# Swaps in a nanobody against a Pandoraea STAS domain-containing protein

Target, a STAS domain-containing protein from Pandoraea: MLALQTDLTHDTAGDVLAQAIDRIDAGETQVDCAGLAHFDSSALAVLLALRRHASRRGSTLAFTNLPTGLASLALVYGVDHLLSS

Starting nanobody, numbered sequentially: QWQLVESGGGLVQAGGSLRLSCTASGRTDGIDMYGWYRQTAGNEREWVAYIFIGGITLYADSVKGRFTISRDNAKNTVYLQMNSLKPEDTAVYYCAAESFEDLGSYDAGDYDSWGQGTPVTVSS

Predicted complex (target, then binder):
């Protein structure tokens, strides 16, 4: 289980994506979002990119404990269906 | 499936700007995201930017603040606006498109979903 840290914003998204890809390549299938406290639309982009990465490697990826604010943001952008599994 | 054609590359001075285009044709109704990648001789392709359905974008740290990805749905075209160009940005730029649901059903992720690329040279 890959546990996300407090910040996933424009400034941190590149590093978070790179580190999470390494964990998915090592066999992680779950991303725990409970630790997210500061996020913007970049967080949605990272989660979508991780799902894409997992799919291209023949893996599944589950997102758990999305903060209410992030789930609302996904609905506003029309990508909530791409994050549910 | 779809075909992708990149254009807009060229020779530009450092500090200058270019706008790349990627036009999709064929069966494009299932595309969930577009991406720009770049490649220099002897190296693997490096991710540059994504644009997802809904208009959400993500950038590599090396281009953040200088490059902007955008989409014109009416033209099935994705753009990469490149500003404040540096010699390190010299590469062949490639466009790719993905469908999250059709990855296993098509040649998704192979060369077949890449365009021919558009070369960009940034001189100092």
């Amino acid at each position: 289980m890959l546990a996300l840290q407090t910040d996933l914003t424009h400034d941190t998204a590149g590093d978070v994506l790179a580190q999470a890809i390494d964990r998915i390549d090592a066999g992680e299938t779950q991303v725990d979002c409970a630790g997210l406290a500061h996020f913007d639309s970049s967080a949605l982009a990272v989660l979508l990119a991780l799902r894409r990465h997992a799919s291209r490697r023949g893996s599944t990826l589950a997102f758990t404990n999305l903060p209410t604010g992030l789930a609302s943001l996904a609905l506003v952008y029309g990508v909530d269906h791409l994050l549910s599994s | 499936q779809w075909q992708l054609v990149e254009s807009g590359g060229g020779l530009v001075q450092a500090g200058g700007s270019l706008r790349l285009s990627c036009t999709a044709s064929g069966r494009t109704d299932g595309i969930d995201m577009y991406g720009w990648y770049r490649q220099t001789a002897g190296n693997e392709r490096e991710w540059v930017a994504y644009i997802f359905i809904g208009g959400i974008t993500l950038y590599a740290d090396s281009v953040k603040g200088r490059f902007t990805i955008s989409r014109d749905n009416a033209k099935n075209t994705v753009y990469l606006q490149m500003n404040s160009l540096k010699p390190e940005d010299t590469a062949v730029y490639y466009c790719a498109a993905e469908s999250f649901e059709d990855l296993g059903s098509y040649d998704a992720g192979d060369y077949d979903s890449w365009g021919q690329g558009t070369p960009v040279t940034v001189s100092s």

Every structure and binding effect here is computed rather than measured.

## Step 1: Y50W, F52S, I56V, F100L

Binder Y50 touches target A49 and hydrogen-bonds to R52. Binder F52 covers target A45, L48 and A49; I56 meets target L44, A45, Y77 and V79; F100 meets target L82. After these swaps, does binding go down?

Prediction: Yes, sharply, and no reliable pose emerges. Losing the F52 ring may contribute, but no swap is tested alone.

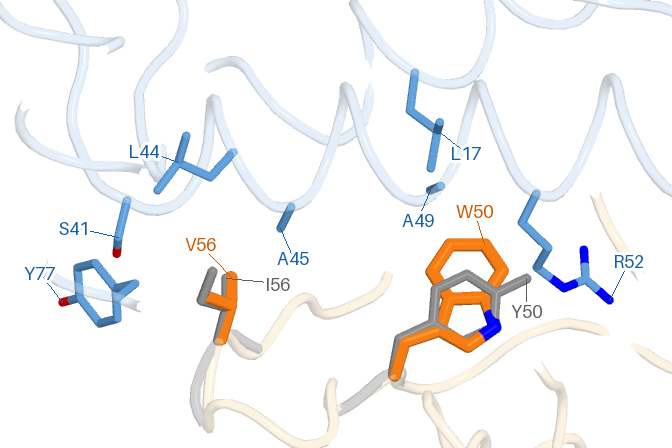
I56V and Y50W overlaid on the earlier pose near target L44, R52 and Y77, with old side chains gray, new ones orange and target residues blue. Here and below, any dashes link polar atoms that lie close in one sampled model; only those that persist from model to model count as bonds in the text.

## Step 2: I56L, E98D, S99D, S105Y

Binder I56 lies against target L44, A45, Y77 and V79, and E98 forms salt bridges with target R52 and R56. Neither serine makes steady contact. Is this variant an improvement over the running best?

Prediction: Yes, and it becomes the running best. L56 trades target A45 for S41, D98 keeps both bridges, and binder L103 leaves target R56. D99 and Y105 make no lasting contact. The fit may improve at 56 or 98, but the credit cannot be assigned.

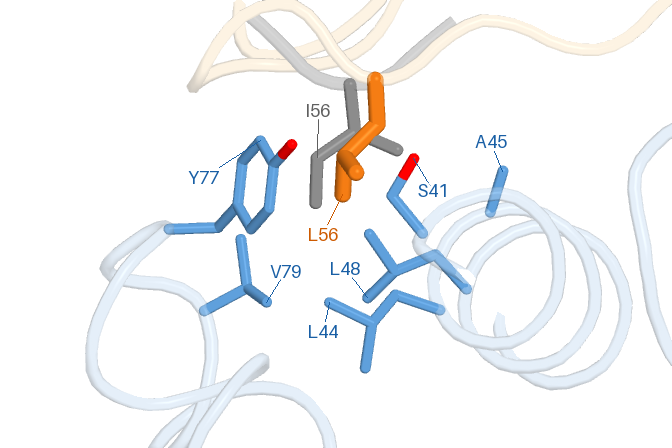
I56L beside target S41, L44, Y77 and V79.

## Step 3: M33Q, G54V, L56Y, E101Q

Binder M33 rests on target R52, and L56 on target S41, L44, Y77 and V79. G54 grazes target Y77, and E101 target H81. What's the verdict?

Prediction: Very unfavourable, with much weaker binding and no dependable pose. Larger side chains at 54 and 56 may crowd CDR2 against the target.

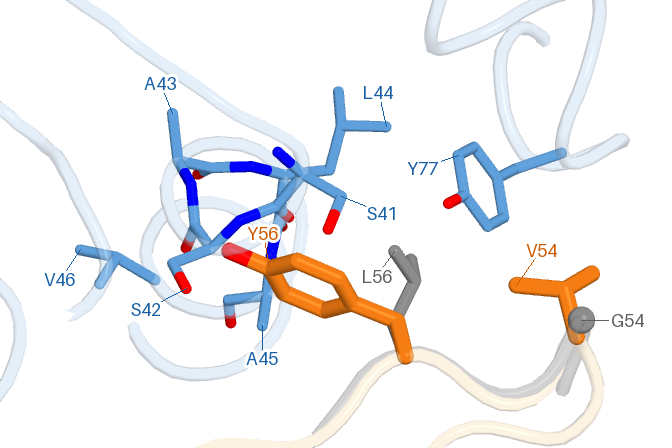
L56Y and G54V overlaid on the earlier pose near target S41, L44 and Y77.

## Step 4: E101D

Binder E101, in CDR3, only brushes target H81. Would you expect shortening it to loosen the hold?

Prediction: No, the hold is about unchanged, and the swap is not kept. D101 has no steady contact, but there was probably little to lose.

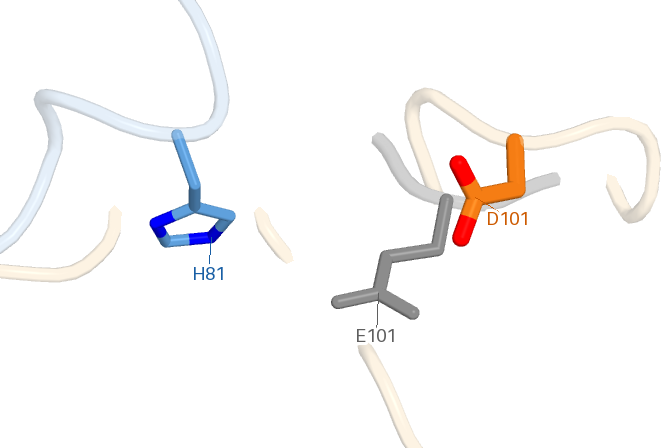
E101D near target H81.

## Step 5: F52N, L56F, Y59F, Y106F

Binder F52 and L56 cover the largely nonpolar target patch around L44 and L48. Y59 skims target G14, and Y106 target R56. Will these swaps let the binder engage more strongly?

Prediction: No, far less strongly, and its placement is uncertain. Polar asparagine is probably a poor substitute for a ring lying on alanine and leucine.

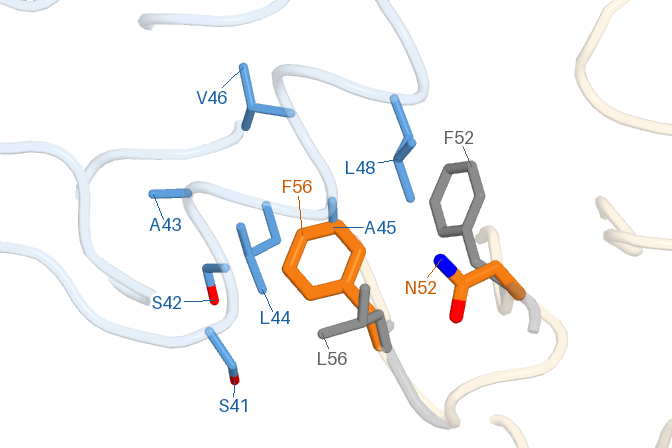
L56F and F52N overlaid on the earlier pose near target L44, A45 and L48.

## Step 6: G30S, D102N, D107S, Y111F

Binder D107 grazes target R56, while the other three lack steady contacts. Does binding drop after these swaps?

Prediction: No, it stays level, and the running best stands. F111 meets target R52 and binder D112 bridges to target R56. However, target R52 loses its hydrogen bond to binder Y50 and its packing with D98, so gains and losses may cancel.

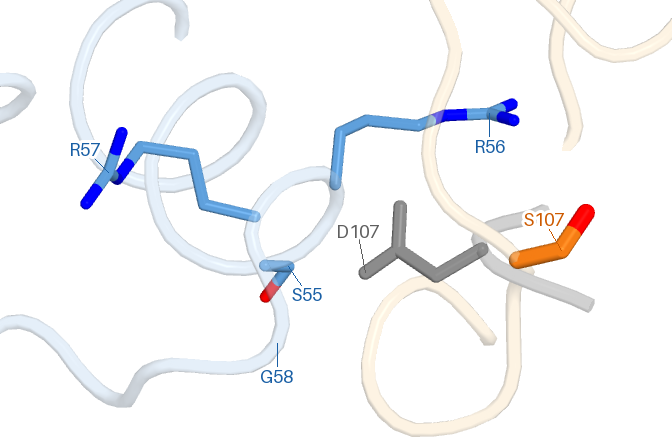
D107S near target S55, R56 and R57.

## Step 7: F52D

Binder F52, in CDR2, lies across target A45, L48 and A49. Does aspartate here improve on the running best?

Prediction: No, it's a long way backward, with no trustworthy pose. This lone swap suggests that the patch needs hydrophobic cover, since burying a charge without a partner is costly.

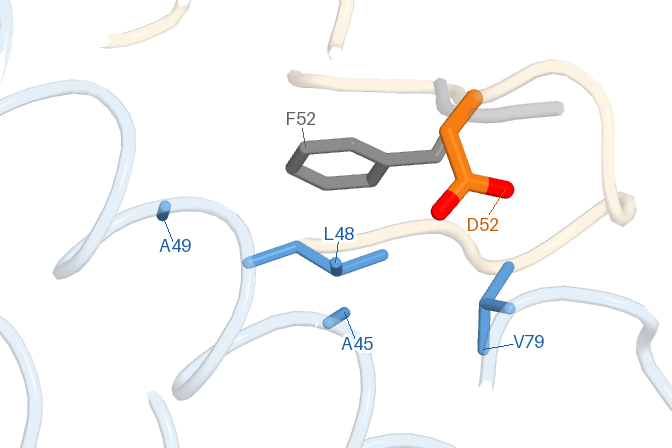
F52D overlaid on the earlier pose near target A45, L48 and A49.

## Step 8: F100L, D107S

In CDR3, binder F100 contacts target L48, R52 and L82, while D107 brushes target R56. What's the verdict on this pair?

Prediction: Favourable: binding improves, and both swaps carry forward. L100 keeps the same partners, and S107 has no steady one. Binder E101 now hydrogen-bonds to target H81 and rests against H81 and L82. The smaller leucine may let the loop settle, though neither swap is isolated.

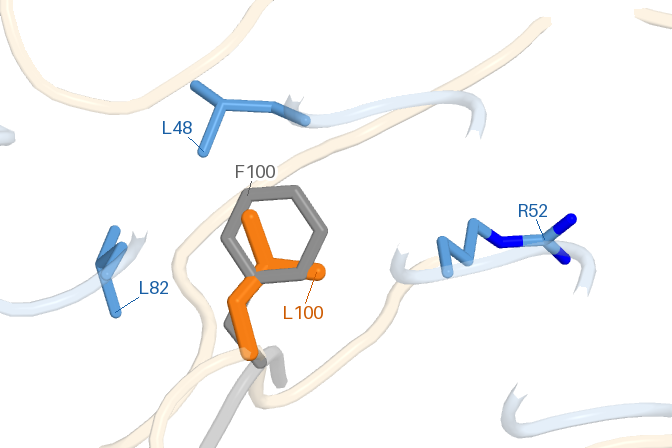
F100L among target L48, R52 and L82.

## Step 9: F52L, D98F, L100K, Y106F

Binder F52 covers target A45, L48 and A49; D98 pairs with target R52 and R56; L100 meets target L48, R52 and L82; Y106 skims target S55 and R56. Would you expect a looser hold?

Prediction: Yes, far looser, with no reliable pose. Removing an acid and adding lysine near the target's arginines probably creates a charge mismatch, and losing the F52 ring may also hurt.

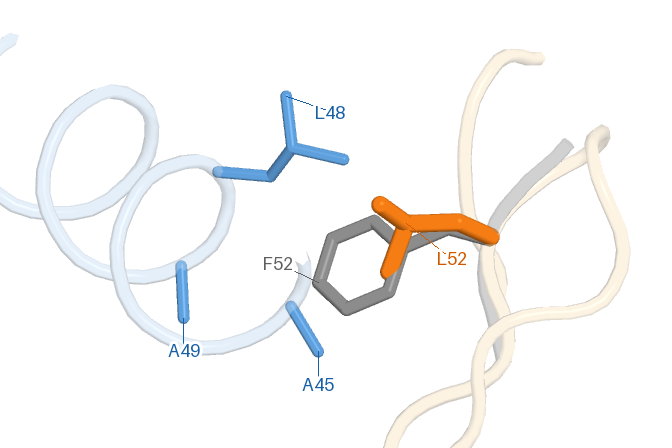
F52L overlaid on the earlier pose near target A45, L48 and A49.

## Step 10: L58M, E101W

Binder L58 sits on target A45 and V46. E101 hydrogen-bonds to target H81 and touches L82. Will this variant engage more strongly?

Prediction: No, much less strongly. M58 additionally reaches target A13 and L17, while W101 lies against target H81 and L82 without the hydrogen bond. These contacts do not readily explain so large a loss.

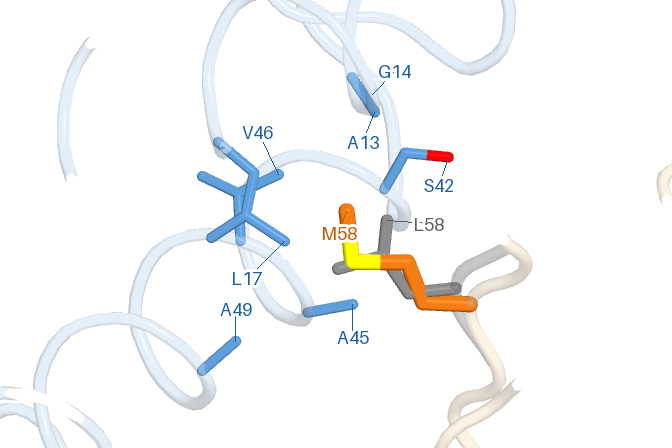
L58M near target A13, L17, A45 and V46.

## Step 11: D98S, Y106R

Binder D98 bridges to target R52 and R56, and Y106 lightly touches target S55 and R56. Does binding fall with these swaps?

Prediction: Yes, steeply, and the pose is unresolved. Both swaps make CDR3 less negative, which probably suits this arginine-bearing surface poorly.

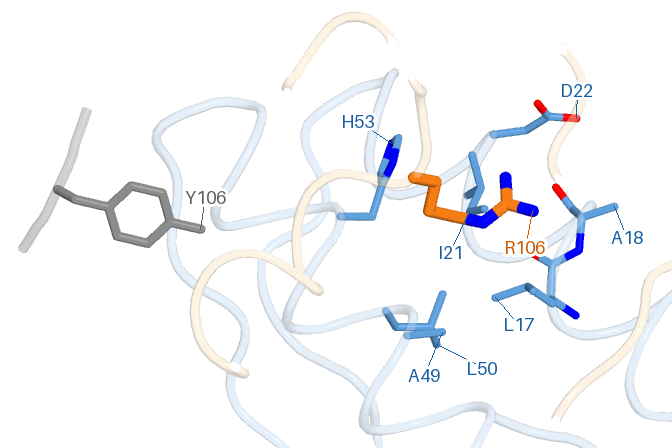
Y106R overlaid on the earlier pose near target I21, D22 and H53.

## Step 12: M33D, L56F, L58Y, L100M

Binder M33 touches target R52, while the three leucines cover target residues including L44, V46 and L82. Is this variant better than the running best?

Prediction: No, it's a major setback, without a dependable pose. Aromatic rings at 56 and 58 may be too bulky, though the other swaps could contribute.

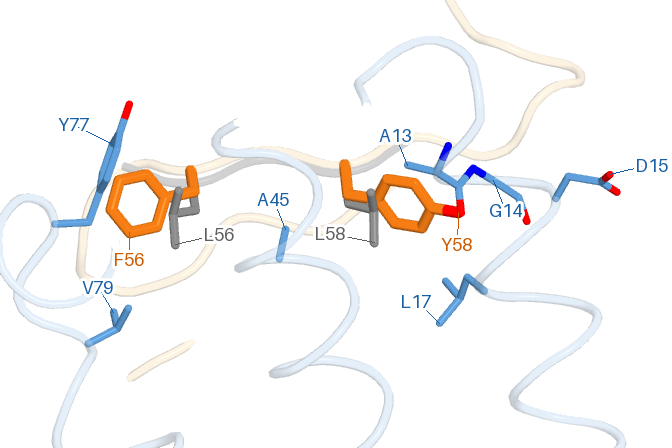
L56F and L58Y overlaid on the earlier pose near target L17, A45 and Y77.

## Step 13: T57V, E101S

Binder T57 grazes target A45, and E101 hydrogen-bonds to target H81 and touches L82. What's the verdict here?

Prediction: Neutral. Binding is about unchanged, and neither swap is kept. V57 still grazes target A45, while S101 only brushes target L82. The hydrogen bond thus appears dispensable, so its loss alone is unlikely to explain step 10.

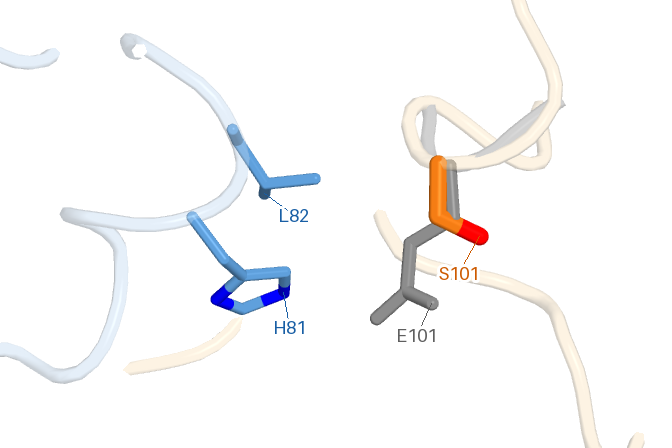
E101S near target H81 and L82.

## Step 14: I53P

Binder I53, in CDR2, makes only glancing contact with target V79 and L82. Would you expect proline to loosen the hold?

Prediction: No, it tightens it, and P53 joins the running best. The glancing contacts remain, and binder E101 stops resting on target L82. Contacts do not explain the gain; proline may restrain the loop in a useful shape.

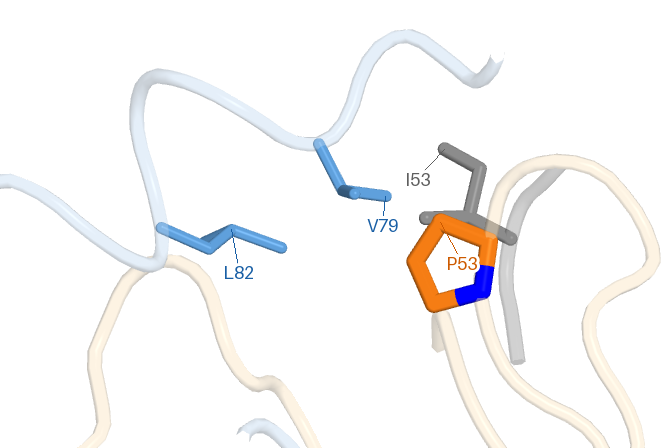
I53P near target V79 and L82.

## Step 15: M33L, G54Y, A97L, Y111S

Binder M33 meets target R52, G54 skims target Y77, and A97 skims target R56. Y111 lies against target R56, with a backbone hydrogen bond. Will these swaps strengthen engagement?

Prediction: No, they weaken it greatly. L33 and L97 keep their predecessors' contacts. Y54 presses on target Y77, but binder L56 loses target L44 and V79. S111 leaves target R56, and binder D112 loses its salt bridge there. Disruption at either site could be responsible.

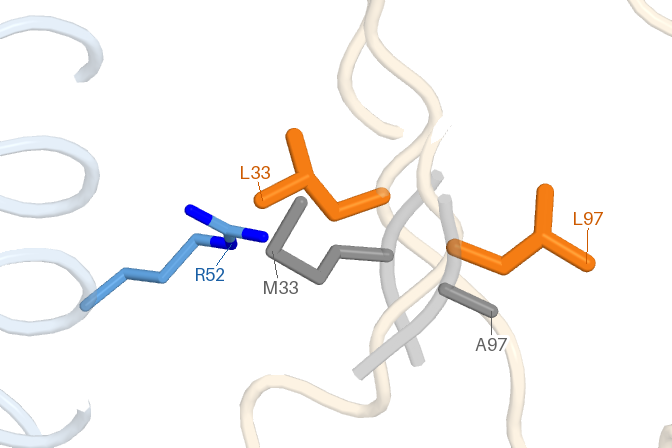
M33L and A97L with target R52.

## Step 16: T57Y, D98W

Binder T57 brushes target A45, while D98 pairs with target R52 and R56. Does binding go down after this pair?

Prediction: Yes, a long way. Y57 remains peripheral, and W98 touches target R52 but cannot form salt bridges. Binder Y37 and Y50 lose their hydrogen bonds to target R52, and D112 its bridge to target R56. Tryptophan probably disrupts this polar network.

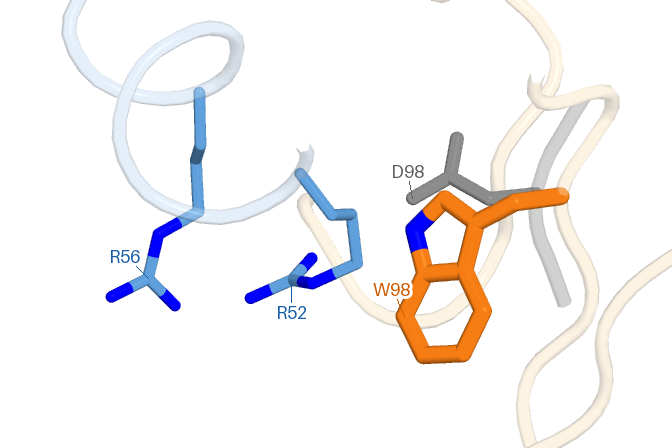
D98W beside target R52 and R56.

## Step 17: G30S, D112E

Binder G30, in CDR1, has no steady contact, and D112 bridges to target R56. Is this variant an improvement?

Prediction: No, it's on par, and the running best stands. E112 bridges to target R52 while touching R56, and binder Y106 settles against target S55 and R56. One salt bridge probably substitutes for the other.

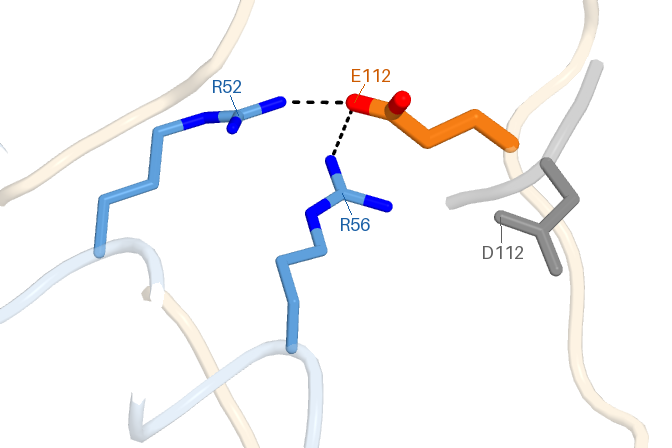
D112E beside target R52 and R56.

## What this target wants from a binder

The overall best carries I53P, I56L, E98D, S99D, F100L, S105Y and D107S. It is predicted to bind far better than the start, with a confidently modelled interface.

Final sequence: QWQLVESGGGLVQAGGSLRLSCTASGRTDGIDMYGWYRQTAGNEREWVAYIFPGGLTLYADSVKGRFTISRDNAKNTVYLQMNSLKPEDTAVYYCAADDLEDLGYYSAGDYDSWGQGTPVTVSS

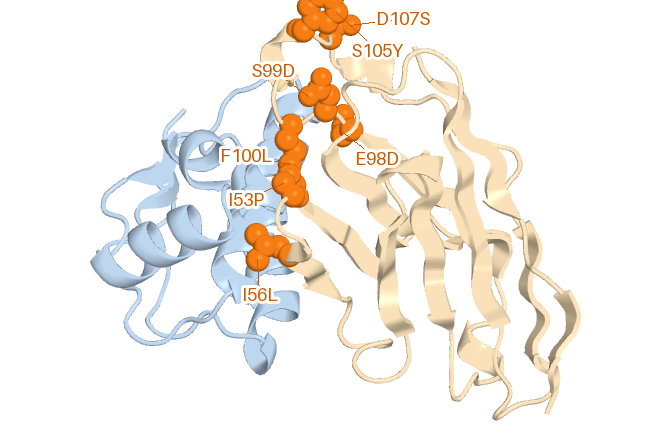
The final complex, with the target pale blue, the binder pale orange and side chains that differ from the start as orange spheres.

The predictions favor hydrophobic cover from CDR2: F52 over target A45, L48 and A49, flanked by leucines at 56 and 58, with proline at 53. In CDR3, leucine at 100 suits target L82.

They also favor acids facing target R52 and R56. Binder D98 pairs with both, supported by aspartate or glutamate at 112, hydrogen bonds from Y37 and Y50, and packing from M33 and Y111. Binder position 101 tolerates small polar side chains.

The clearest thing to avoid is aspartate at binder position 52, and every variant lacking F52 or an acid at 98 is predicted to bind far worse. The same holds for aromatics at 56 or 58 and larger residues at 54, although these, like the losses at 98, appear only alongside other swaps.